Q: The target is a TNase-like domain-containing protein from an unclassified Synechococcus.

Target sequence: MLIAALASVLIASCYDGDTCTTSAGEKIRLACINTPEMRGKRADPVPAKAARDYLWSLVVGRQVSLRRITRDRYSRTVGELFLNGSNVQQQMVASGHAAIYWKYAHQCPWTR

Starting minibinder: DVSLEEFLRFLKRNYEMAKEILEDDPDNEKYKEMLRMLKVLIERIEKGDKEIYERWKKVAGTMPPGEFYKFLKREVER

Predicted structure:
């Protein structure tokens, strides 16, 4: 029986509302959500900074559980983060900082 | 398990990202204070203070949201 293991990682920083880096240097892209962009043609920096700061307050400096789903073409781990059993992606949506990214929502059971 | 060396790397990554944030958000007092606190604590660890890591390790898995900033502040004030 193959069981997907949750890993414990230490989150060192988040540079936007859906991407963080661990103490080991692993970049985590939060699965199934999208947040406003900080930079680029579609940037919306005020809500983007708010989303980043909210995520930072949730996870930085803490050991969190990570469910790794896949890796993207930029060598980021696409995964879900959990705090004491609570889904961080779900909290980001509930707070109003993120929206479910329906194209990839199938990766996340809580979106169903 | 997070080692002391990994904890130190975490603090340094946290510091570097806070610097980057301040380049784009220079009036953010919370990140300014975070930089100051991190610099103090990193220096203490590099001089051999292991107590900061031991105290963090005891609470790292149970710390509520927002408590890491308060942890840094308490440690600086020791």
């Amino acid at each position: 029986m193959l069981i997907a293991a949750l890993a414990s990682v230490l989150i060192a920083s988040c540079y936007d509302g859906d991407t963080c880096t661990t103490s080991a240097g692993e970049k985590i892209r939060l699965a199934c959500i999208n947040t406003p962009e900080m930079r680029g043609k579609r940037a919306d920096p005020v809500p983007a900074k708010a989303a980043r700061d909210y995520l930072w307050s949730l996870v930085v400096g803490r050991q969190v559980s990570l469910r790794r789903i896949t890796r993207d073409r930029y060598s980021r781990t696409v995964g879900e983060l959990f705090l004491n059993g609570s889904n961080v992606q779900q909290q980001m949506v509930a707070s109003g900082h993120a929206a479910i990214y329906w194209k990839y929502a199938h990766q996340c059971p809580w979106t169903r | 398990d997070v080692s002391l060396e990994e904890f130190l790397r975490f603090l340094k990554r946290n510091y570097e990202m806070a610097k980057e944030i301040l380049e784009d958000d220079p009036d953010n007092e919370k990140y300014k204070e975070m930089l100051r606190m991190l610099k103090v604590l990193i220096e203490r660890i590099e001089k051999g203070d292991k107590e900061i890591y031991e105290r963090w390790k005891k609470v790292a898995g149970t710390m509520p949201p927002g408590e890491f900033y308060k942890f840094l502040k308490r440690e600086v004030e020791r």

A: All structures and binding effects discussed here are predicted by computation, not measured.

Q: In the binder's first helix, Arg13 lies against target Ala12 and Ser23, hydrogen-bonding to the latter's backbone, while Ile21 touches target Arg52 and Trp56. Is R13H+I21E predicted to weaken binding?

A: Yes, greatly, and no reliable bound arrangement emerges. Histidine may lack arginine's reach, and glutamate may suit the tryptophan surface poorly, but their effects can't be separated.

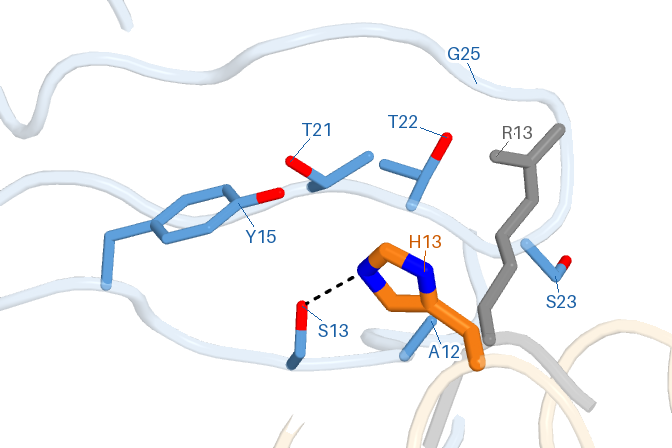
Binder mutation R13H, with the old side chain gray, the new one orange and target residues blue, including Ala12 and Ser23. These views use one predicted model apiece and draw its polar contacts as dashes; the text goes by what most predictions agree on, which may be fewer bonds.

Q: Binder Phe68, in helix 4, rests on target Gly61. Would F68Q make a stronger or weaker candidate?

A: Much weaker, the prediction suggests, with no convincing placement on the target. Glycine leaves its backbone accessible, and a flat ring probably covers it better than a flexible, polar glutamine.

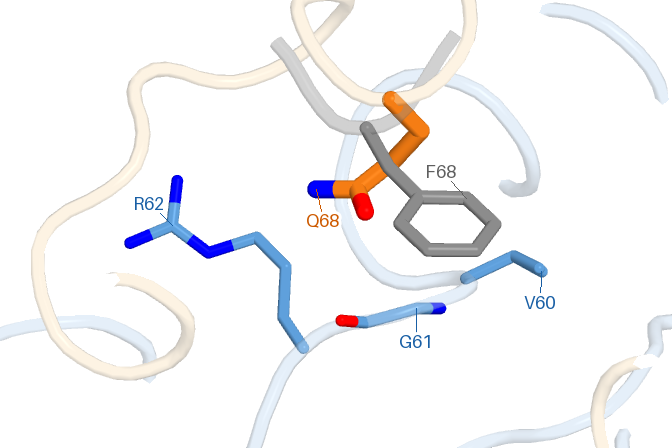
F68Q beside target Val60, Gly61 and Arg62.

Q: Asn14, in binder helix 1, hydrogen-bonds to the backbone of target Ala12. Does the N14M mutant hold on as well as the starting design?

A: No, it is predicted to hold less well. Its contacts are uncertain, but methionine cannot replace the amide's hydrogen bond, which may explain the loss.

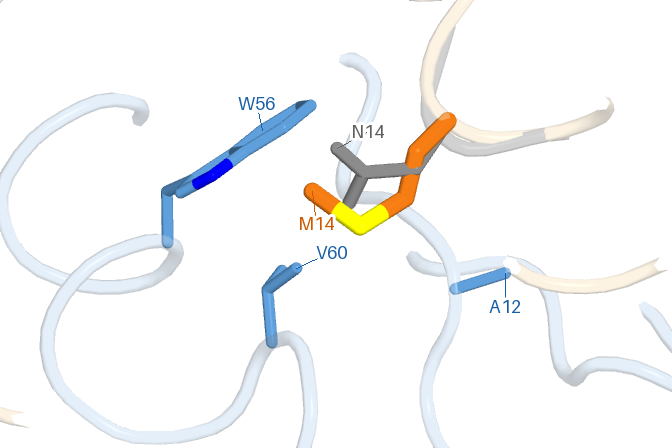
N14M with target Ala12, Trp56 and Val60.

Q: R13H+Y31H changes the binder arginine on target Ala12 and Ser23, plus a helix 2 tyrosine that hydrogen-bonds to target Asp53 and touches target Trp56. Can it out-bind the starting design?

A: No, it falls far short in the prediction, with no dependable complex. The shorter histidines may miss both hydrogen bonds, though neither mutation can be blamed alone.

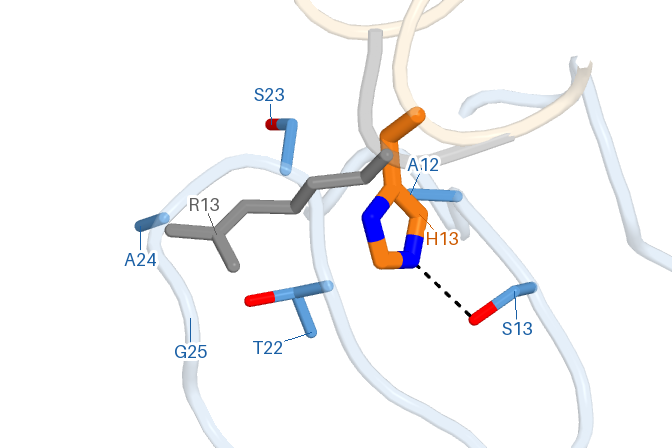
R13H near target Ala12, Ser13 and Ser23.

Q: The binder's own Gly61, in a loop, only grazes target Asn84. Does G61E weaken binding?

A: No, it strengthens predicted binding and is carried forward. The new glutamate lies against target Gln63, probably supplying contact that glycine has no side chain to make.

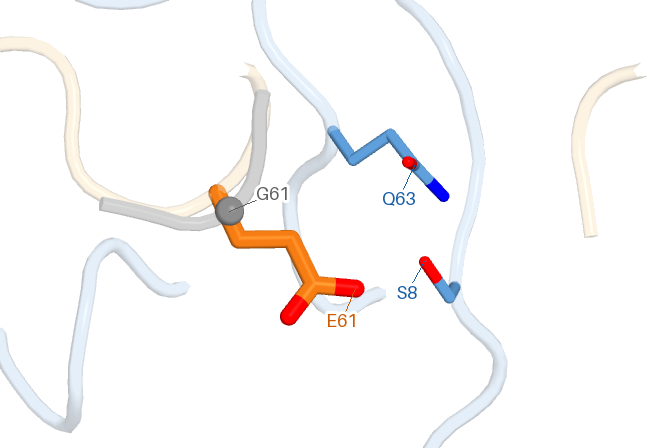
G61E with target Ser8 and Gln63.

Q: Met17, in binder helix 1, contacts target Ser13, Tyr15 and Trp56. Would adding M17K give a stronger or weaker candidate?

A: Far stronger, by prediction, so the best design so far now carries G61E+M17K. Lysine keeps the contacts with target Ser13 and Trp56 but loses Tyr15, which doesn't explain the gain. Perhaps its carbon chain covers the tryptophan while its charged tip favors the surrounding water.

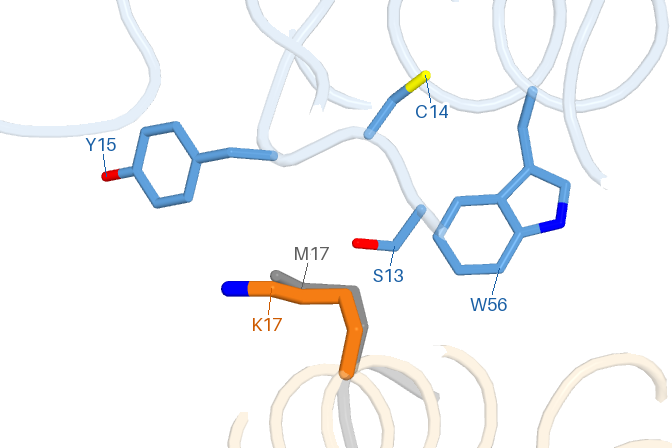
M17K beside target Ser13, Tyr15 and Trp56.

Q: R13A removes the binder arginine that meets target Ala12 and bonds to the target's Ser23 backbone. Does this mutant hold on as well as the best design so far?

A: No, its modelled hold is weaker. Alanine scarcely reaches target Ala12, and binder Glu6 stops resting against target Ser23. Arginine's length and hydrogen bond both seem useful here.

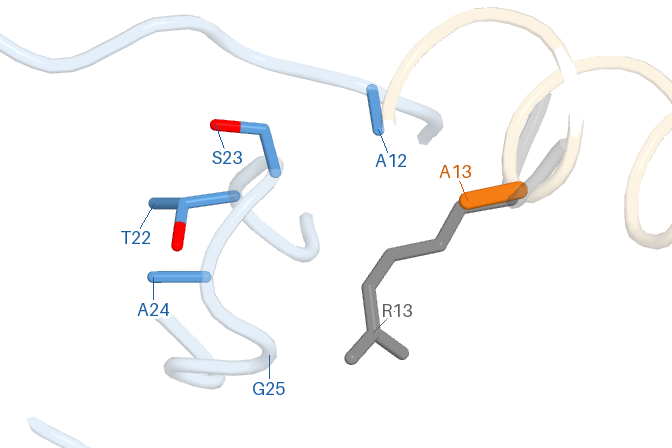
R13A with target Ala12 and Ser23.

Q: F68V puts valine in place of the binder ring covering target Gly61. Can it out-bind the best design so far?

A: No, predicted binding falls far short, and the mutant cannot be placed reliably. Hydrophobicity alone seems insufficient, perhaps because valine is too small to cover the same surface.

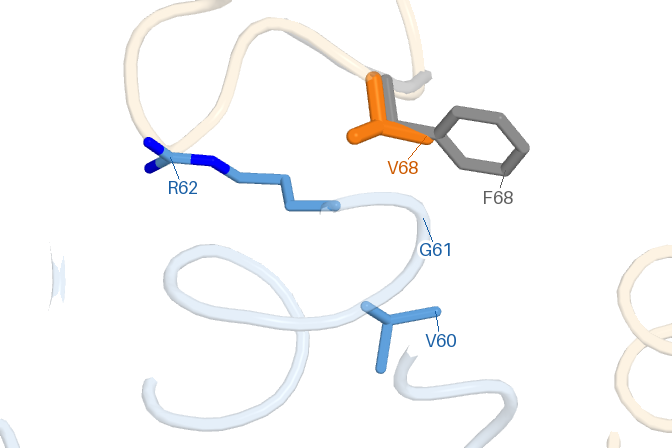
F68V laid onto the earlier design's pose, near target Val60, Gly61 and Arg62.

Q: In binder helix 1, Phe10 touches target Leu10, Ile11, Ala12 and Gly61, while Asp24 forms salt bridges with target Arg39 and Lys49. Does F10Y+D24M weaken binding?

A: Yes, severely in the prediction, leaving the new contacts unclear. Methionine cannot form salt bridges, and tyrosine's hydroxyl may crowd a snug site. Either or both could be responsible.

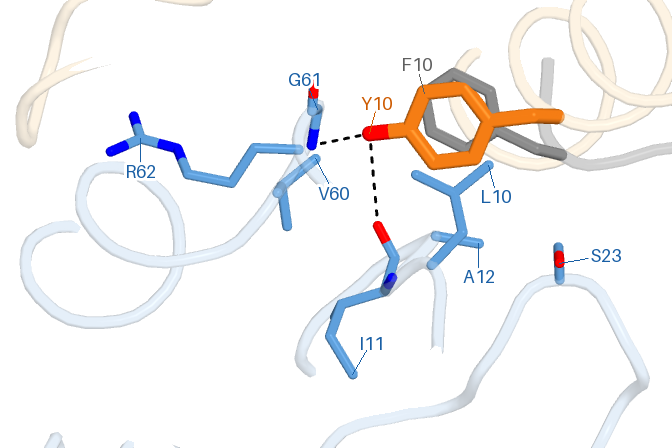
F10Y among target Leu10, Ile11, Ala12 and Gly61.

Q: F10D+P65D replaces that same binder phenylalanine and a loop proline resting on target Leu58. Is this a stronger or weaker candidate?

A: Much weaker, as computed, with no trustworthy bound structure. Both mutations put charge beside nonpolar target residues, where shedding water is probably costly, and losing proline may loosen the loop. Their separate shares are unknown.

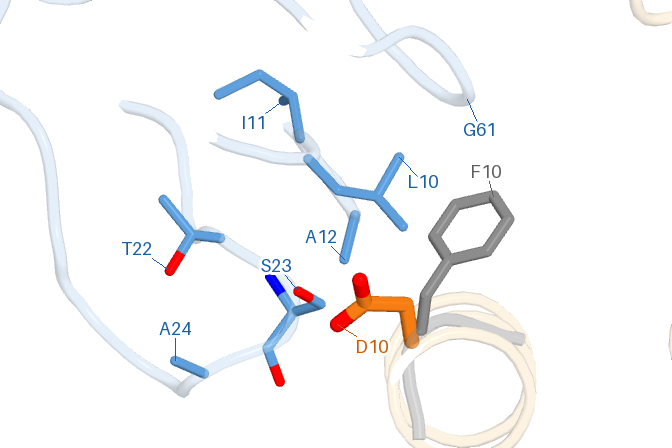
F10D laid onto the earlier design's pose, near target Leu10, Ile11 and Ala12.

Q: Ala18, in binder helix 1, just brushes target Trp56. Does the A18I mutant hold on as well as the best design so far?

A: No, it is expected to hold less well. Isoleucine reaches target Trp56, but binder Met34 loses its contact with that ring, so the added bulk may simply displace a neighbor.

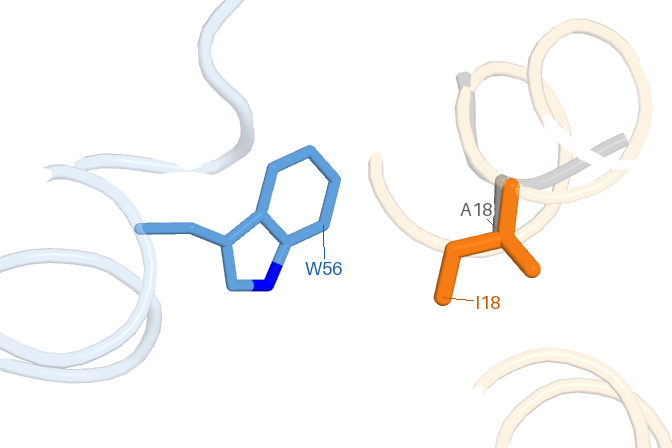
A18I beside target Trp56.

Q: F10W enlarges the binder ring that sits among target Leu10, Ile11, Ala12 and Gly61. Can it out-bind the best design so far?

A: No, it is predicted to fall far short, and no credible complex appears. Tryptophan's double ring is probably too bulky for the space between helix 1 and the target's strands.

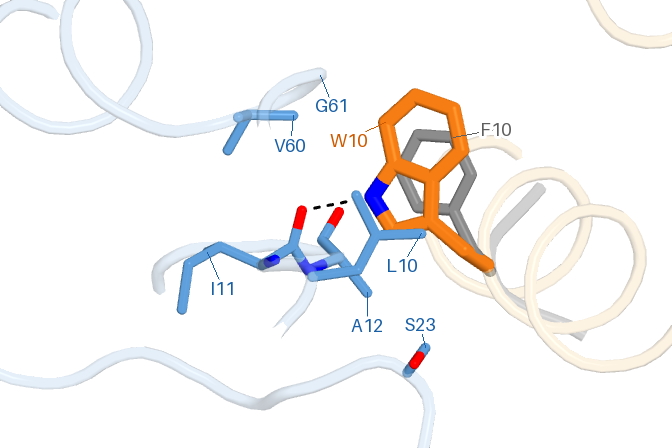
F10W among target Leu10, Ile11, Ala12 and Gly61.

Q: Glu6, in binder helix 1, touches and hydrogen-bonds to target Ser23. Does E6K weaken binding?

A: Yes, predicted binding drops sharply. Lysine hardly meets the serine, and the hydrogen bond disappears. Reversing the charge may also disturb a helix that already carries several positive residues.

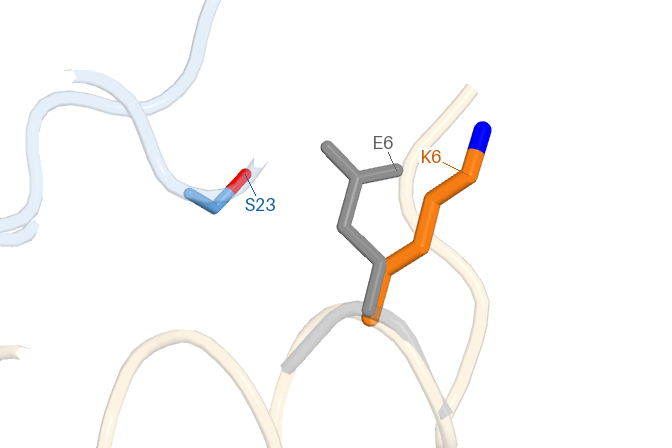
E6K beside target Ser23.

Q: F68P puts proline into binder helix 4, where phenylalanine lies over target Gly61. Would that be a stronger or weaker candidate?

A: Far weaker, according to the prediction. Proline touches target Gly61 and Arg62, but other contacts go: binder Phe10 leaves target Ile11, binder Ala60 loses its backbone hydrogen bond to target Gln63, and binder Met63 no longer rests on target Arg62. Proline probably distorts the helix and the loop before it.

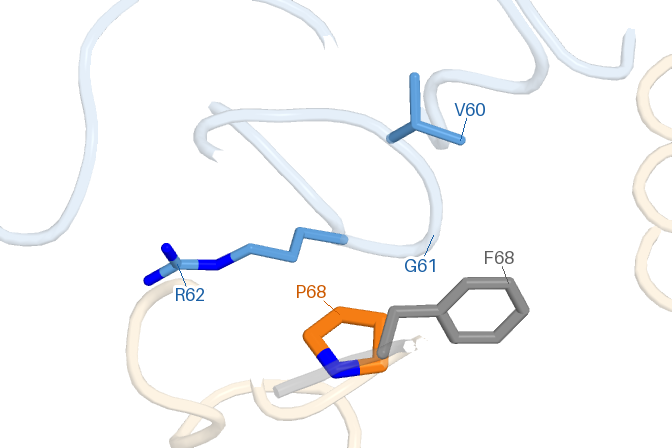
F68P with target Val60, Gly61 and Arg62.

Q: Met63, in that binder loop, lies against target Arg62 and hydrogen-bonds to it through its own backbone. Does the M63K mutant hold on as well as the best design so far?

A: No, its modelled hold is much weaker. Lysine only skims target Asn84, and binder Ala60 and Glu61 both lose their contacts with target Gln63. Repulsion between the lysine and target Arg62 may push the loop away.

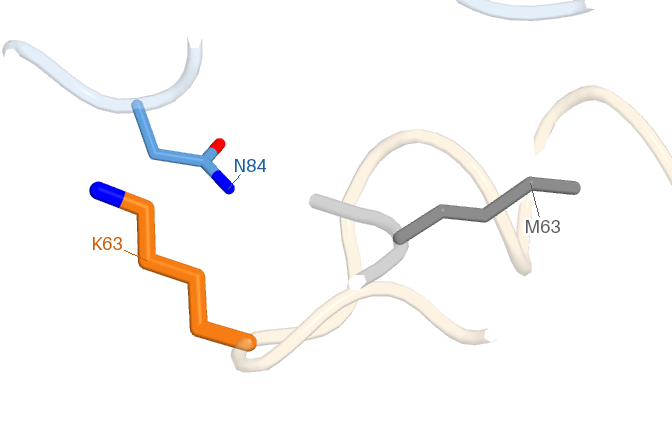
M63K near target Asn84, with the old binder laid onto the new pose.

Q: F10A+Y69E removes the binder ring on target Leu10, Ile11, Ala12 and Gly61, and replaces a helix 4 tyrosine that has no consistent contact with the target. Can this mutant out-bind the best design so far?

A: Yes, it is predicted to, and both mutations are kept. Binder Ala10 touches target Leu10, Ala12 and Ser23, while Glu69 just grazes target Trp56 and Ser57. Binder Glu61 gains a hydrogen bond to target Gln63, the backbone of binder Pro64 gains one to target Arg62, and binder Phe68 reaches target Val60. In exchange, binder Glu6 leaves target Ser23, and binder Asn14 loses its bond to target Ala12. The smaller alanine may let the binder settle in a way that favors the loop, but neither mutation can be credited alone.

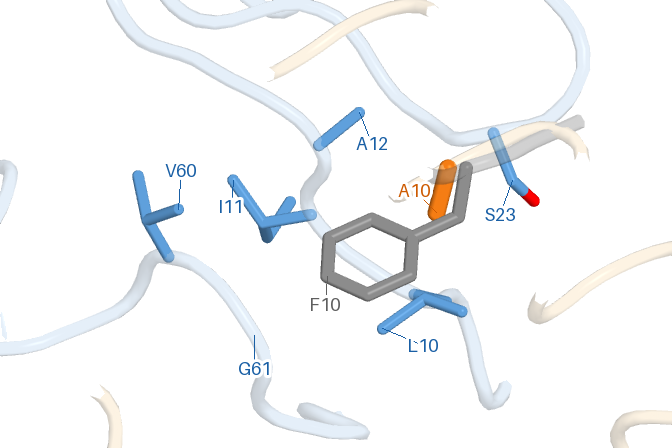
F10A with target Leu10, Ala12 and Ser23.

Q: Which design is best overall?

A: The one carrying F10A+M17K+G61E+Y69E. It is predicted to bind far better than the starting design, and its interface is modelled with confidence.

Final sequence: DVSLEEFLRALKRNYEKAKEILEDDPDNEKYKEMLRMLKVLIERIEKGDKEIYERWKKVAETMPPGEFEKFLKREVER

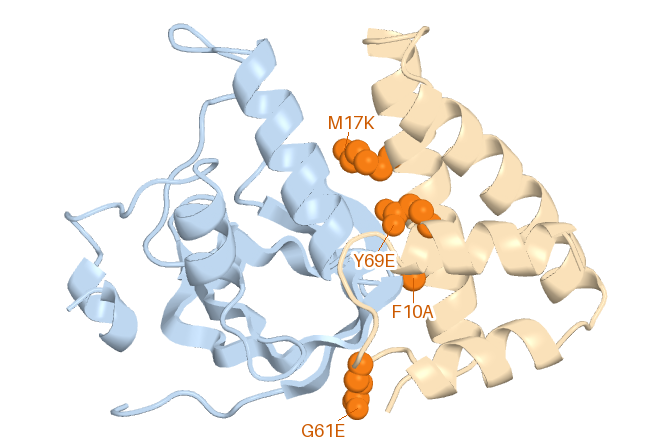
The whole final complex, with the target pale blue, the binder pale orange and the side chains that differ from the start as orange spheres.

Q: What does this target want from a binder?

A: The predictions favor covering target Trp56 with binder Lys17, Ile21 and Tyr31, the lysine giving the largest gain of any single mutation. Beside that patch, binder Tyr31 hydrogen-bonds to target Asp53 and binder Asp24 pairs with target Lys49, though no mutant isolates their value. Near target Ala12 and Ser23, the predictions favor a long, hydrogen-bonding arginine at binder position 13 and a nonpolar residue no larger than phenylalanine at 10, where alanine does well together with Glu69. Along target Val60 to Gln63, they favor binder Glu61, Met63 and the flat ring of Phe68, with the binder's loop placed to make backbone hydrogen bonds.

They disfavor lysine at binder positions 6 and 63, tryptophan at 10, alanine at 13, methionine at 14, isoleucine at 18, and glutamine, valine or proline at 68. Acidic residues at binder positions 10, 21 and 65 also look risky, though that evidence comes only from paired mutations.